Q: What surface does the binder cover on this target, an HxlR family transcriptional regulator from Pseudomonadota?

The target sequence is: MTAGQKCPVETTVDVTGGKWKPMIIYRLLDGPRRFGELRRLVGDPSQRSLTMQLRELEADGIVDREVFAEVPPRVEYSLTPFGQTLAPVLIAMRDWGIAFQKRRSQSEACLR

The starting minibinder, 64 residues long, is: SEYENELAEISEIILEILMQQEEIYKKGEFSDEDMRILSMLHDRYDYYTDKFAEVKKLLEKEQQ

A: The binder's two helices lie across target helices bearing Phe35, Gln47, Arg48, Thr51, Met52 and Arg55, strands bearing Arg65 and Val75, and a loop containing Val71, Pro72 and Pro73. All structures and binding effects here are computed, and only experiments could confirm them. Each candidate is compared with its parent, the best design up to that point.

Q: What does Phe52Val do in the binder's second helix?

A: It is predicted to improve binding, and the candidate becomes the parent. Phenylalanine rests against target Val71 and Pro72, while the smaller valine touches only Pro72. Elsewhere, binder Ser11 meets target Pro72, binder Thr49 meets target Arg34, and binder Asp46 forms a salt bridge with target Arg40. The benefit may come from the helices settling differently.

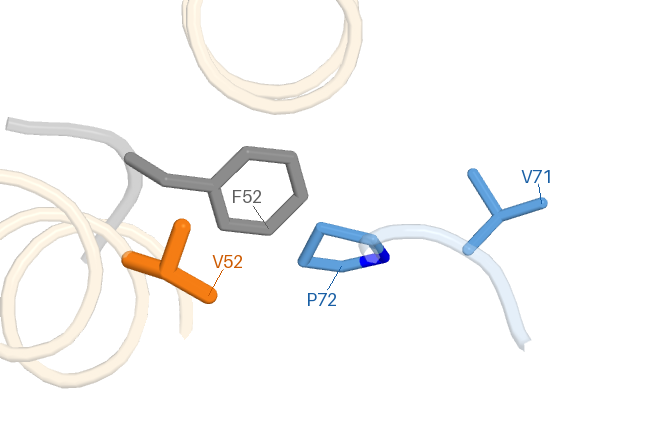
Phe52Val beside target Val71 and Pro72, with the old side chain gray, the new one orange and target residues blue. Only one of the repeated predictions is pictured each time, with dashes for its possible hydrogen bonds; only those that persist from model to model count as bonds in the text.

Q: How about Ile14Val+Asp46Gln+Asp50Thr?

A: This set is predicted to impair binding severely, leaving no reliable placement for the binder. In the parent, Ile14 on the first helix lies against target Pro72 and Pro73. On the second, both aspartates pair with target Arg34, and Asp46 also with target Arg40. Losing those charges is plausibly costly, but cannot be separated from shortening Ile14.

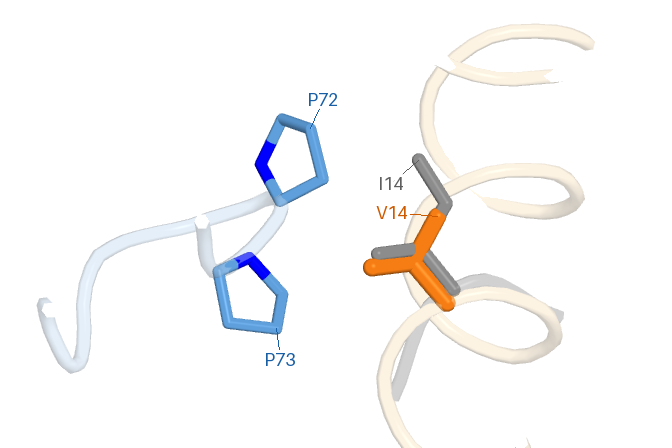
Ile14Val overlaid on the parent's pose, near target Pro72 and Pro73.

Q: And Tyr25Gln+His42Val+Val52Phe?

A: Together they are predicted to impair binding greatly, and the candidate's position is uncertain. The parent's Tyr25 leans on target Arg55 and Arg65 and hydrogen bonds to Glu58, while its His42 touches target Phe35 and bonds to Gln47. Removing both rings may strip away useful packing, though phenylalanine also returns beside target Pro72.

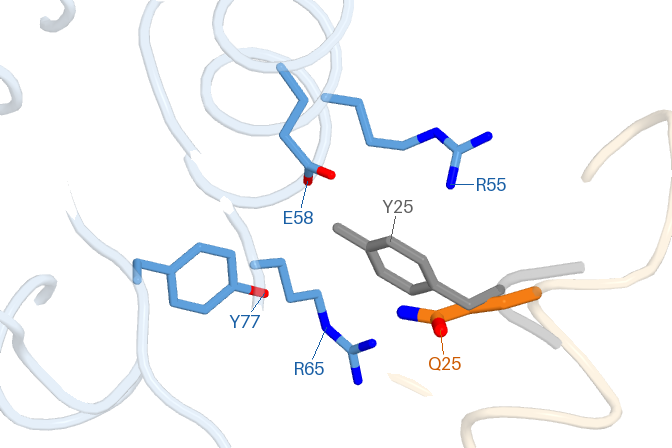
Tyr25Gln superimposed on the parent's pose, with target Arg55, Glu58, Arg65 and Tyr77.

Q: What happens with Ile14Leu alone?

A: It is predicted to impair binding sharply. Isoleucine contacts target Pro72 and Pro73, whereas leucine yields no trustworthy complex. The two have the same size and differ in branching, so local shape may matter in this parent, but the contacts do not explain so large an effect.

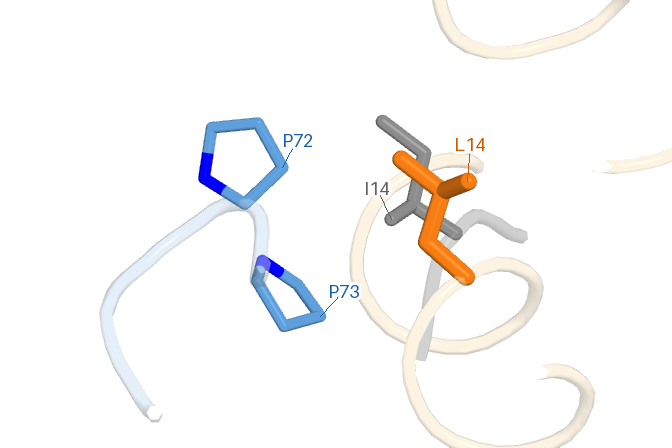
Ile14Leu next to target Pro72 and Pro73.

Q: What about Ser11Asn, on the first helix?

A: Asparagine is predicted to impair binding, so serine stays. The larger side chain reaches target Val71 as well as Pro72, but binder Asp46 loses its salt bridge to target Arg34. That distant loss may outweigh the local gain.

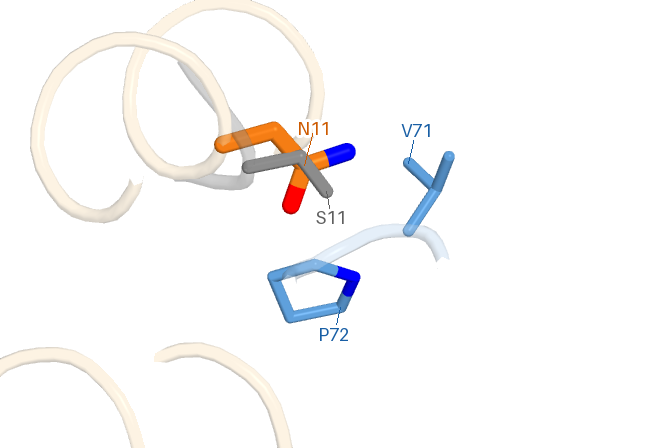
Ser11Asn with target Val71 and Pro72.

Q: How does Leu18Ile+Tyr25Phe+Met35Trp fare?

A: This candidate is predicted to improve binding, and all three replacements carry forward. On the first helix, Ile18 keeps target Pro73, Arg74 and Val75 and adds Val67. Binder Phe25, lacking the hydroxyl, gives up the bond to target Glu58 but keeps Arg55 and Arg65 and gains Thr51. On the second helix, Trp35 extends beyond target Arg48 and Thr51 to Met52. Broader nonpolar packing probably offsets losses elsewhere, including binder Asp32's salt bridge to target Arg48, although no single replacement can take the credit.

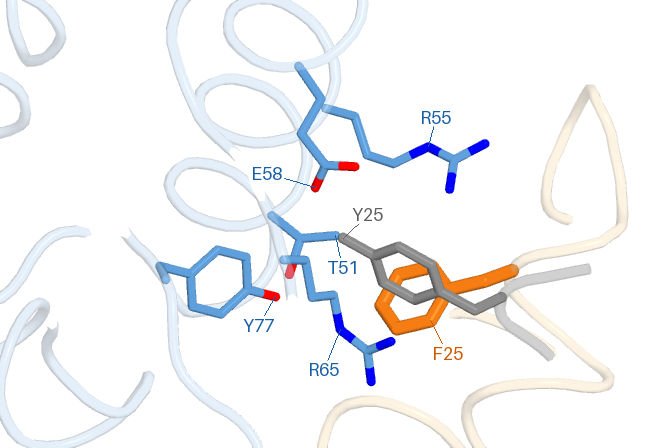
Tyr25Phe among target Thr51, Arg55, Glu58, Arg65 and Tyr77.

Q: What is the effect of Trp35Lys?

A: Lysine is predicted to impair binding drastically, with no dependable bound arrangement. Tryptophan spreads a broad ring over target Arg48, Thr51 and Met52. A flexible, positively charged chain likely covers that patch poorly and may be repelled by the arginine.

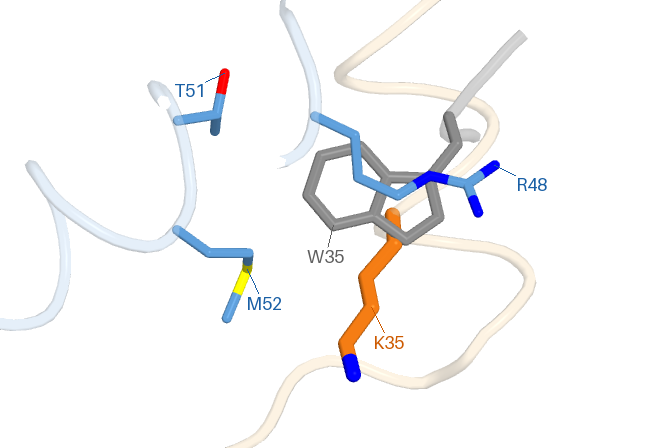
Trp35Lys facing target Arg48, Thr51 and Met52.

Q: And Phe30Trp+Trp35Tyr+Asp46Trp?

A: These are predicted to impair binding heavily, and the new contacts cannot be assigned. In the parent, loop residue Phe30 rests on target Arg55, binder Trp35 covers the patch around target Thr51, and binder Asp46 pairs with target Arg34. Added bulk, altered ring shape or the missing charge could each contribute.

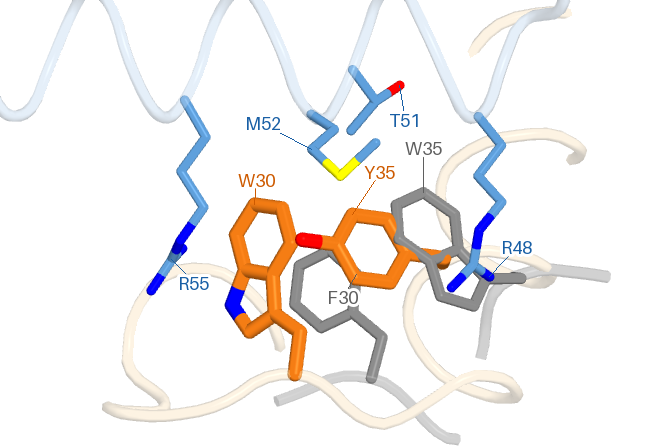
Trp35Tyr and Phe30Trp near target Arg48, Thr51, Met52 and Arg55.

Q: What comes of Phe30Leu+Ser39Asp+Tyr45Glu?

A: Predicted binding stays about the same, and the parent is kept. Binder Leu30 loses touch with target Arg55, while binder Asp39 maintains a hydrogen bond to target Gln47, now involving backbone. Binder Tyr45 packs against target Arg34 and Val75 and bonds to the latter's backbone, whereas glutamate only grazes target Phe35 and Val75. A salt bridge gained between binder Asp46 and target Arg40 may compensate.

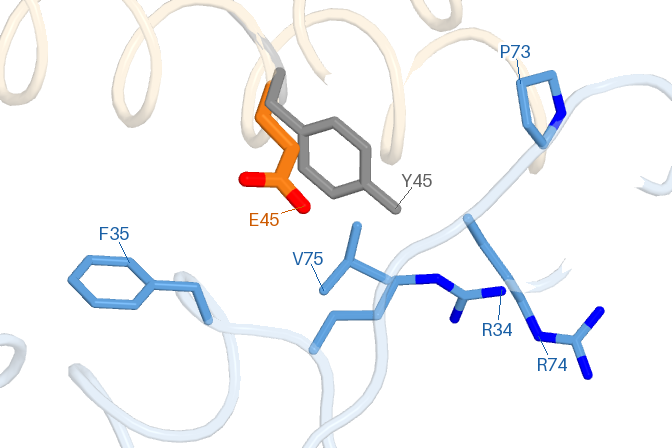
Tyr45Glu beside target Arg34, Phe35, Pro73, Arg74 and Val75.

Q: How does Trp35Phe compare?

A: It is predicted to leave binding essentially unchanged, so tryptophan remains. Phenylalanine covers the same target residues, Arg48, Thr51 and Met52, while neighbouring contacts shift and binder Asp32 regains target Arg48. A smaller aromatic ring appears sufficient here.

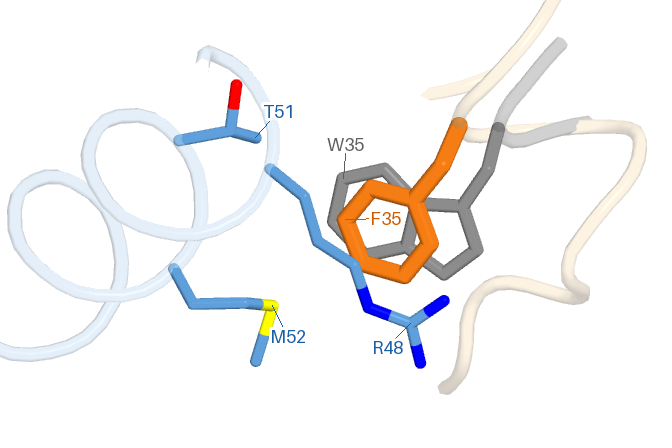
Trp35Phe against target Arg48, Thr51 and Met52.

Q: What about Leu15Trp+Lys56Tyr?

A: The pair makes no appreciable difference to predicted binding and is not adopted. Binder Trp15 adds target Val67 and Ala69 to leucine's contact with Pro73. Binder Tyr56 rests on target Pro72, which lysine only brushes, and bonds to the backbone of target Val71. Why these additions bring no benefit is unclear.

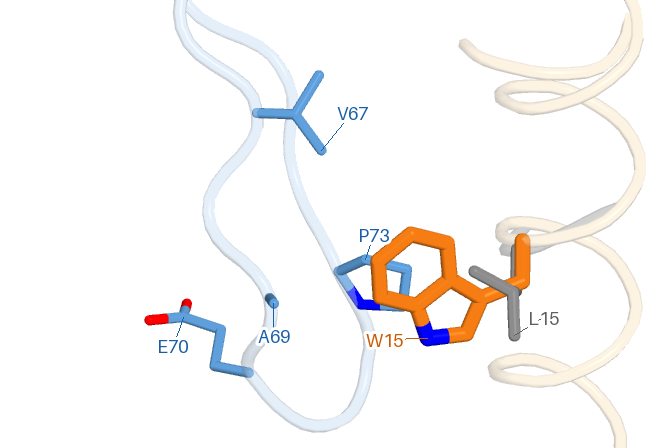
Leu15Trp with target Val67, Ala69, Glu70 and Pro73.

Q: And His42Tyr+Thr49Ser, both on the second helix?

A: They are predicted to improve binding, giving a new parent. Like histidine, Tyr42 lies against target Phe35 and Gln47, but it also hydrogen bonds to Thr51. Binder Ser49 preserves threonine's contact with target Arg34. Binder Tyr45 gains target Arg74, and binder Asp46 pairs with target Arg40. Tyrosine's longer reach is a plausible cause, though its effect is not isolated.

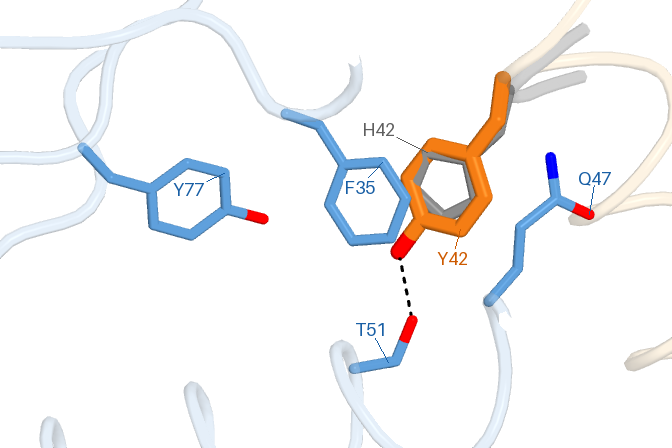
His42Tyr among target Phe35, Gln47, Thr51 and Tyr77.

Q: What does Ile14Leu+Glu33Lys+Ser39Gly do?

A: Binding is predicted to hold level, and the parent stands. Binder Leu14 keeps target Pro73, position 33 has no lasting contact either way, and glycine loses serine's bond to target Gln47. Binder Leu15 and Ile18 also shed some packing. Leucine's earlier penalty does not recur, suggesting that it depends on the surrounding sequence.

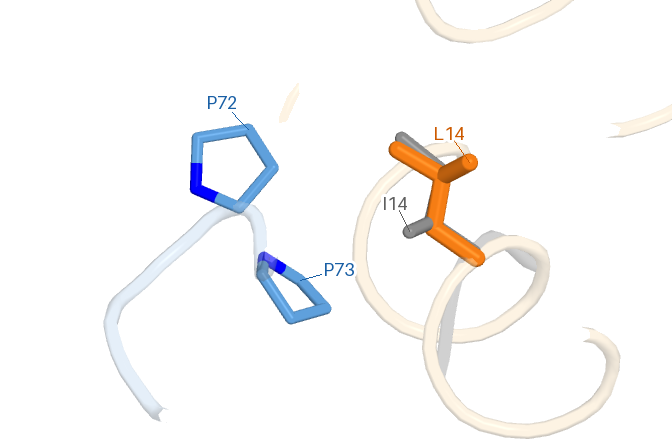
Ile14Leu alongside target Pro72 and Pro73.

Q: How about Ile18Phe+Trp35Glu+Lys56Leu?

A: That combination is predicted to impair binding severely, and no credible complex emerges. The parent's Ile18 fits against target Val67, Pro73, Arg74 and Val75, where a ring might crowd. Glutamate removes the aromatic cover over target Arg48, Thr51 and Met52. Either seems a likelier cause than replacing binder Lys56, which only skims target Pro72.

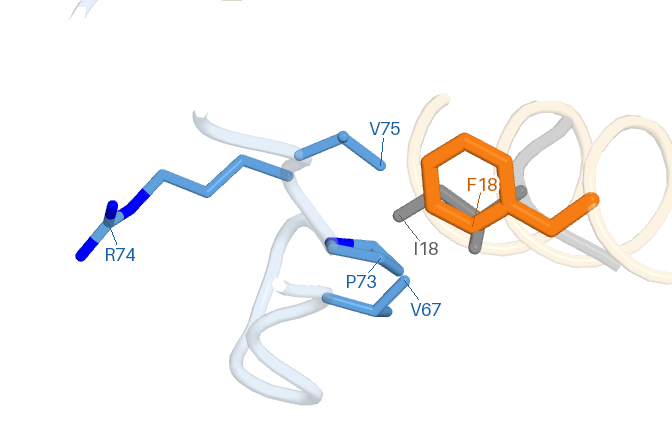
Ile18Phe near target Val67, Pro73, Arg74 and Val75.

Q: What happens with Glu12Gln+Tyr45Asp+Val52Phe?

A: The trio is predicted to improve binding and is carried forward. Binder Asp45 trades tyrosine's packing and its bond to the backbone of target Val75 for a salt bridge with target Arg34. Binder Phe52 reaches target Val71 as well as Pro72, while position 12 stays off the interface. A few contacts elsewhere lapse, including binder Ser11's with target Pro72. Charge pairing may help, but the contributions are entangled, and phenylalanine alone is less favorable than valine in the starting design.

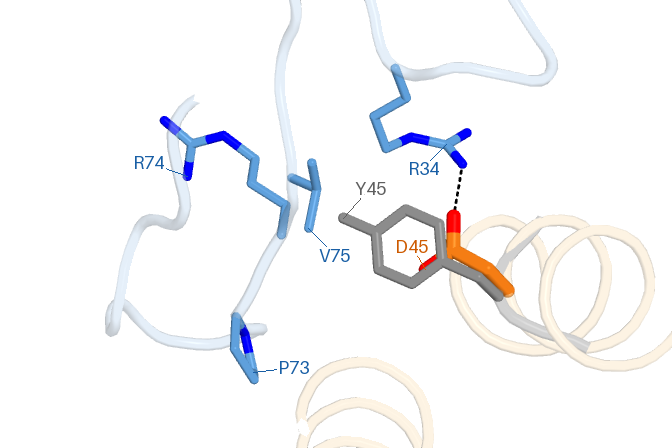
Tyr45Asp beside target Arg34, Pro73, Arg74 and Val75.

Q: And Ser11Leu?

A: Little changes in predicted binding, so serine is retained. Leucine settles against target Val71, Pro72 and Pro73, which serine hardly reaches. Extra nonpolar contact at this position apparently adds little.

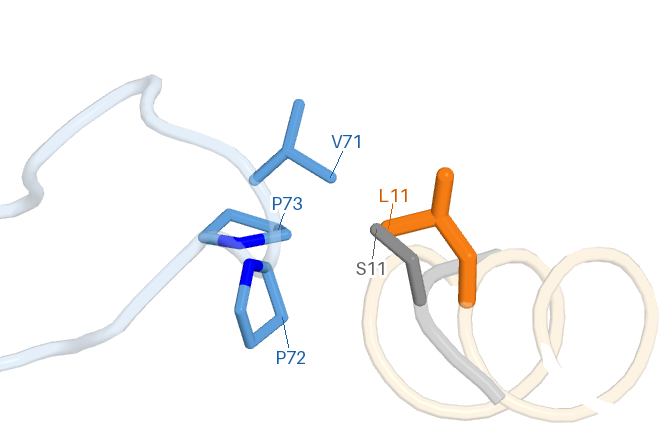
Ser11Leu facing target Val71, Pro72 and Pro73.

Q: What does Ile14Met do?

A: Methionine is predicted to be about neutral for binding and is not kept. It touches target Pro72 in addition to Pro73, while binder Asp50 loses its salt bridge with target Arg34. The two effects may cancel.

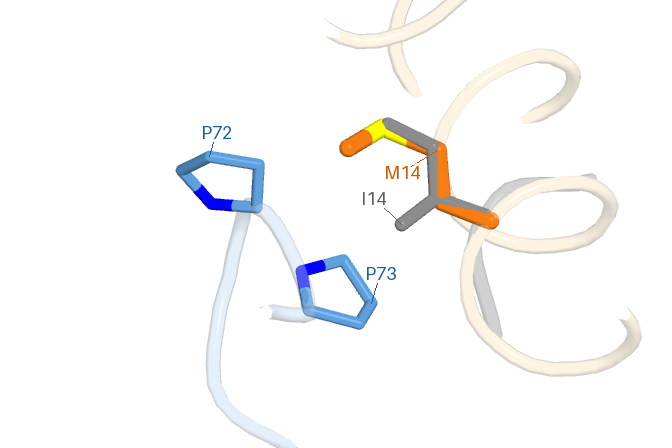
Ile14Met with target Pro72 and Pro73.

Q: What about Lys27Ile+Phe30Arg, in the binder's loop?

A: These replacements are predicted to impair binding and are dropped. Isoleucine loses Lys27's backbone hydrogen bond to target Arg55, and arginine puts a positive charge near that same residue, where phenylalanine offers a ring to pack against. Repulsion and the lost bond may both count, despite binder Asp32 regaining target Arg48.

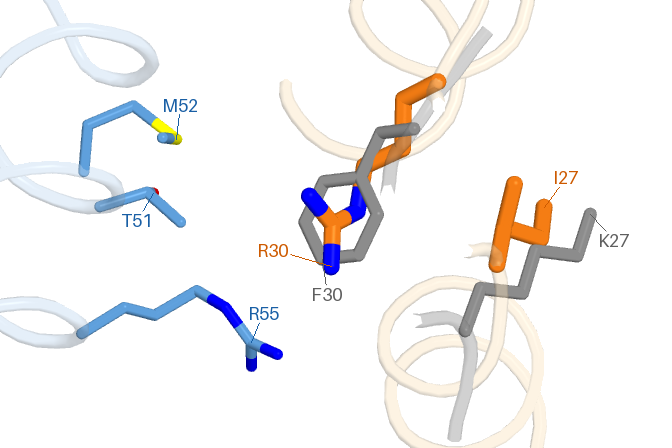
Phe30Arg and Lys27Ile near target Thr51, Met52 and Arg55.

Q: How does Leu15Phe+Asp43Ser+Phe52Ile fare?

A: It is predicted to impair binding, leaving the parent in place. Binder Phe15 keeps target Pro73, but Ser43 loses aspartate's hydrogen bond to target Gln47, and Ile52 holds target Pro72 without Val71. New contacts from binder Ser11 and Ile14 to target Pro72 seem not to compensate. The lost bond is one possible cause.

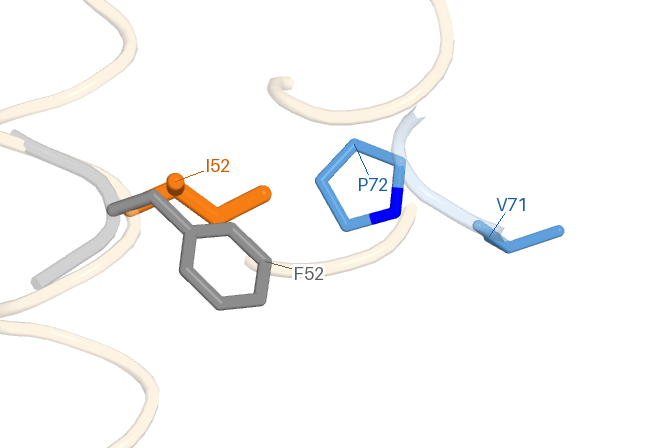
Phe52Ile next to target Val71 and Pro72.

Q: Which design comes out best overall?

A: The one carrying Glu12Gln+Leu18Ile+Tyr25Phe+Met35Trp+His42Tyr+Tyr45Asp+Thr49Ser, with position 52 back at phenylalanine. It is predicted to bind far better than the start, with a confidently modelled interface.

Its sequence is: SEYENELAEISQIILEIIMQQEEIFKKGEFSDEDWRILSMLYDRDDYYSDKFAEVKKLLEKEQQ

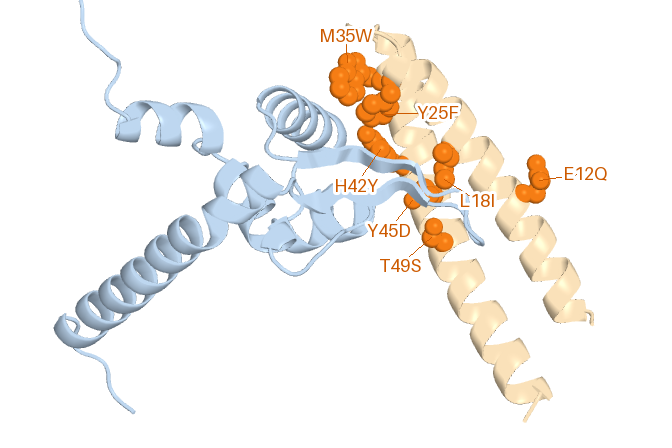
The final complex, with the target pale blue, the binder pale orange and side chains that differ from the start as orange spheres.

Q: So what does this target want from a binder?

A: The predictions favor nonpolar packing bordered by acidic groups. On the binder's first helix, aliphatic residues at 14, 15 and 18 cover target Pro73 and its surroundings, while Gln21 and Glu22 engage target Arg65. Aromatic rings at binder 25, 30 and 35 cover the target helix from Arg48 to Arg55, with tryptophan or phenylalanine serving at 35. Binder Tyr42 combines packing with a hydrogen bond to target Thr51, and binder Asp43 bonds to target Gln47. Aspartates at binder 45, 46 and 50 complement target Arg34, with 46 also reaching Arg40.

The predictions disfavor lysine at binder 35. Less certainly, because those replacements come in groups, they also disfavor positive charge at 30, removing the rings at 25 and 42, and neutralizing 46 and 50. Extra bulk at binder 11, 15 or 56 adds contacts around the target's proline loop without a predicted gain in binding.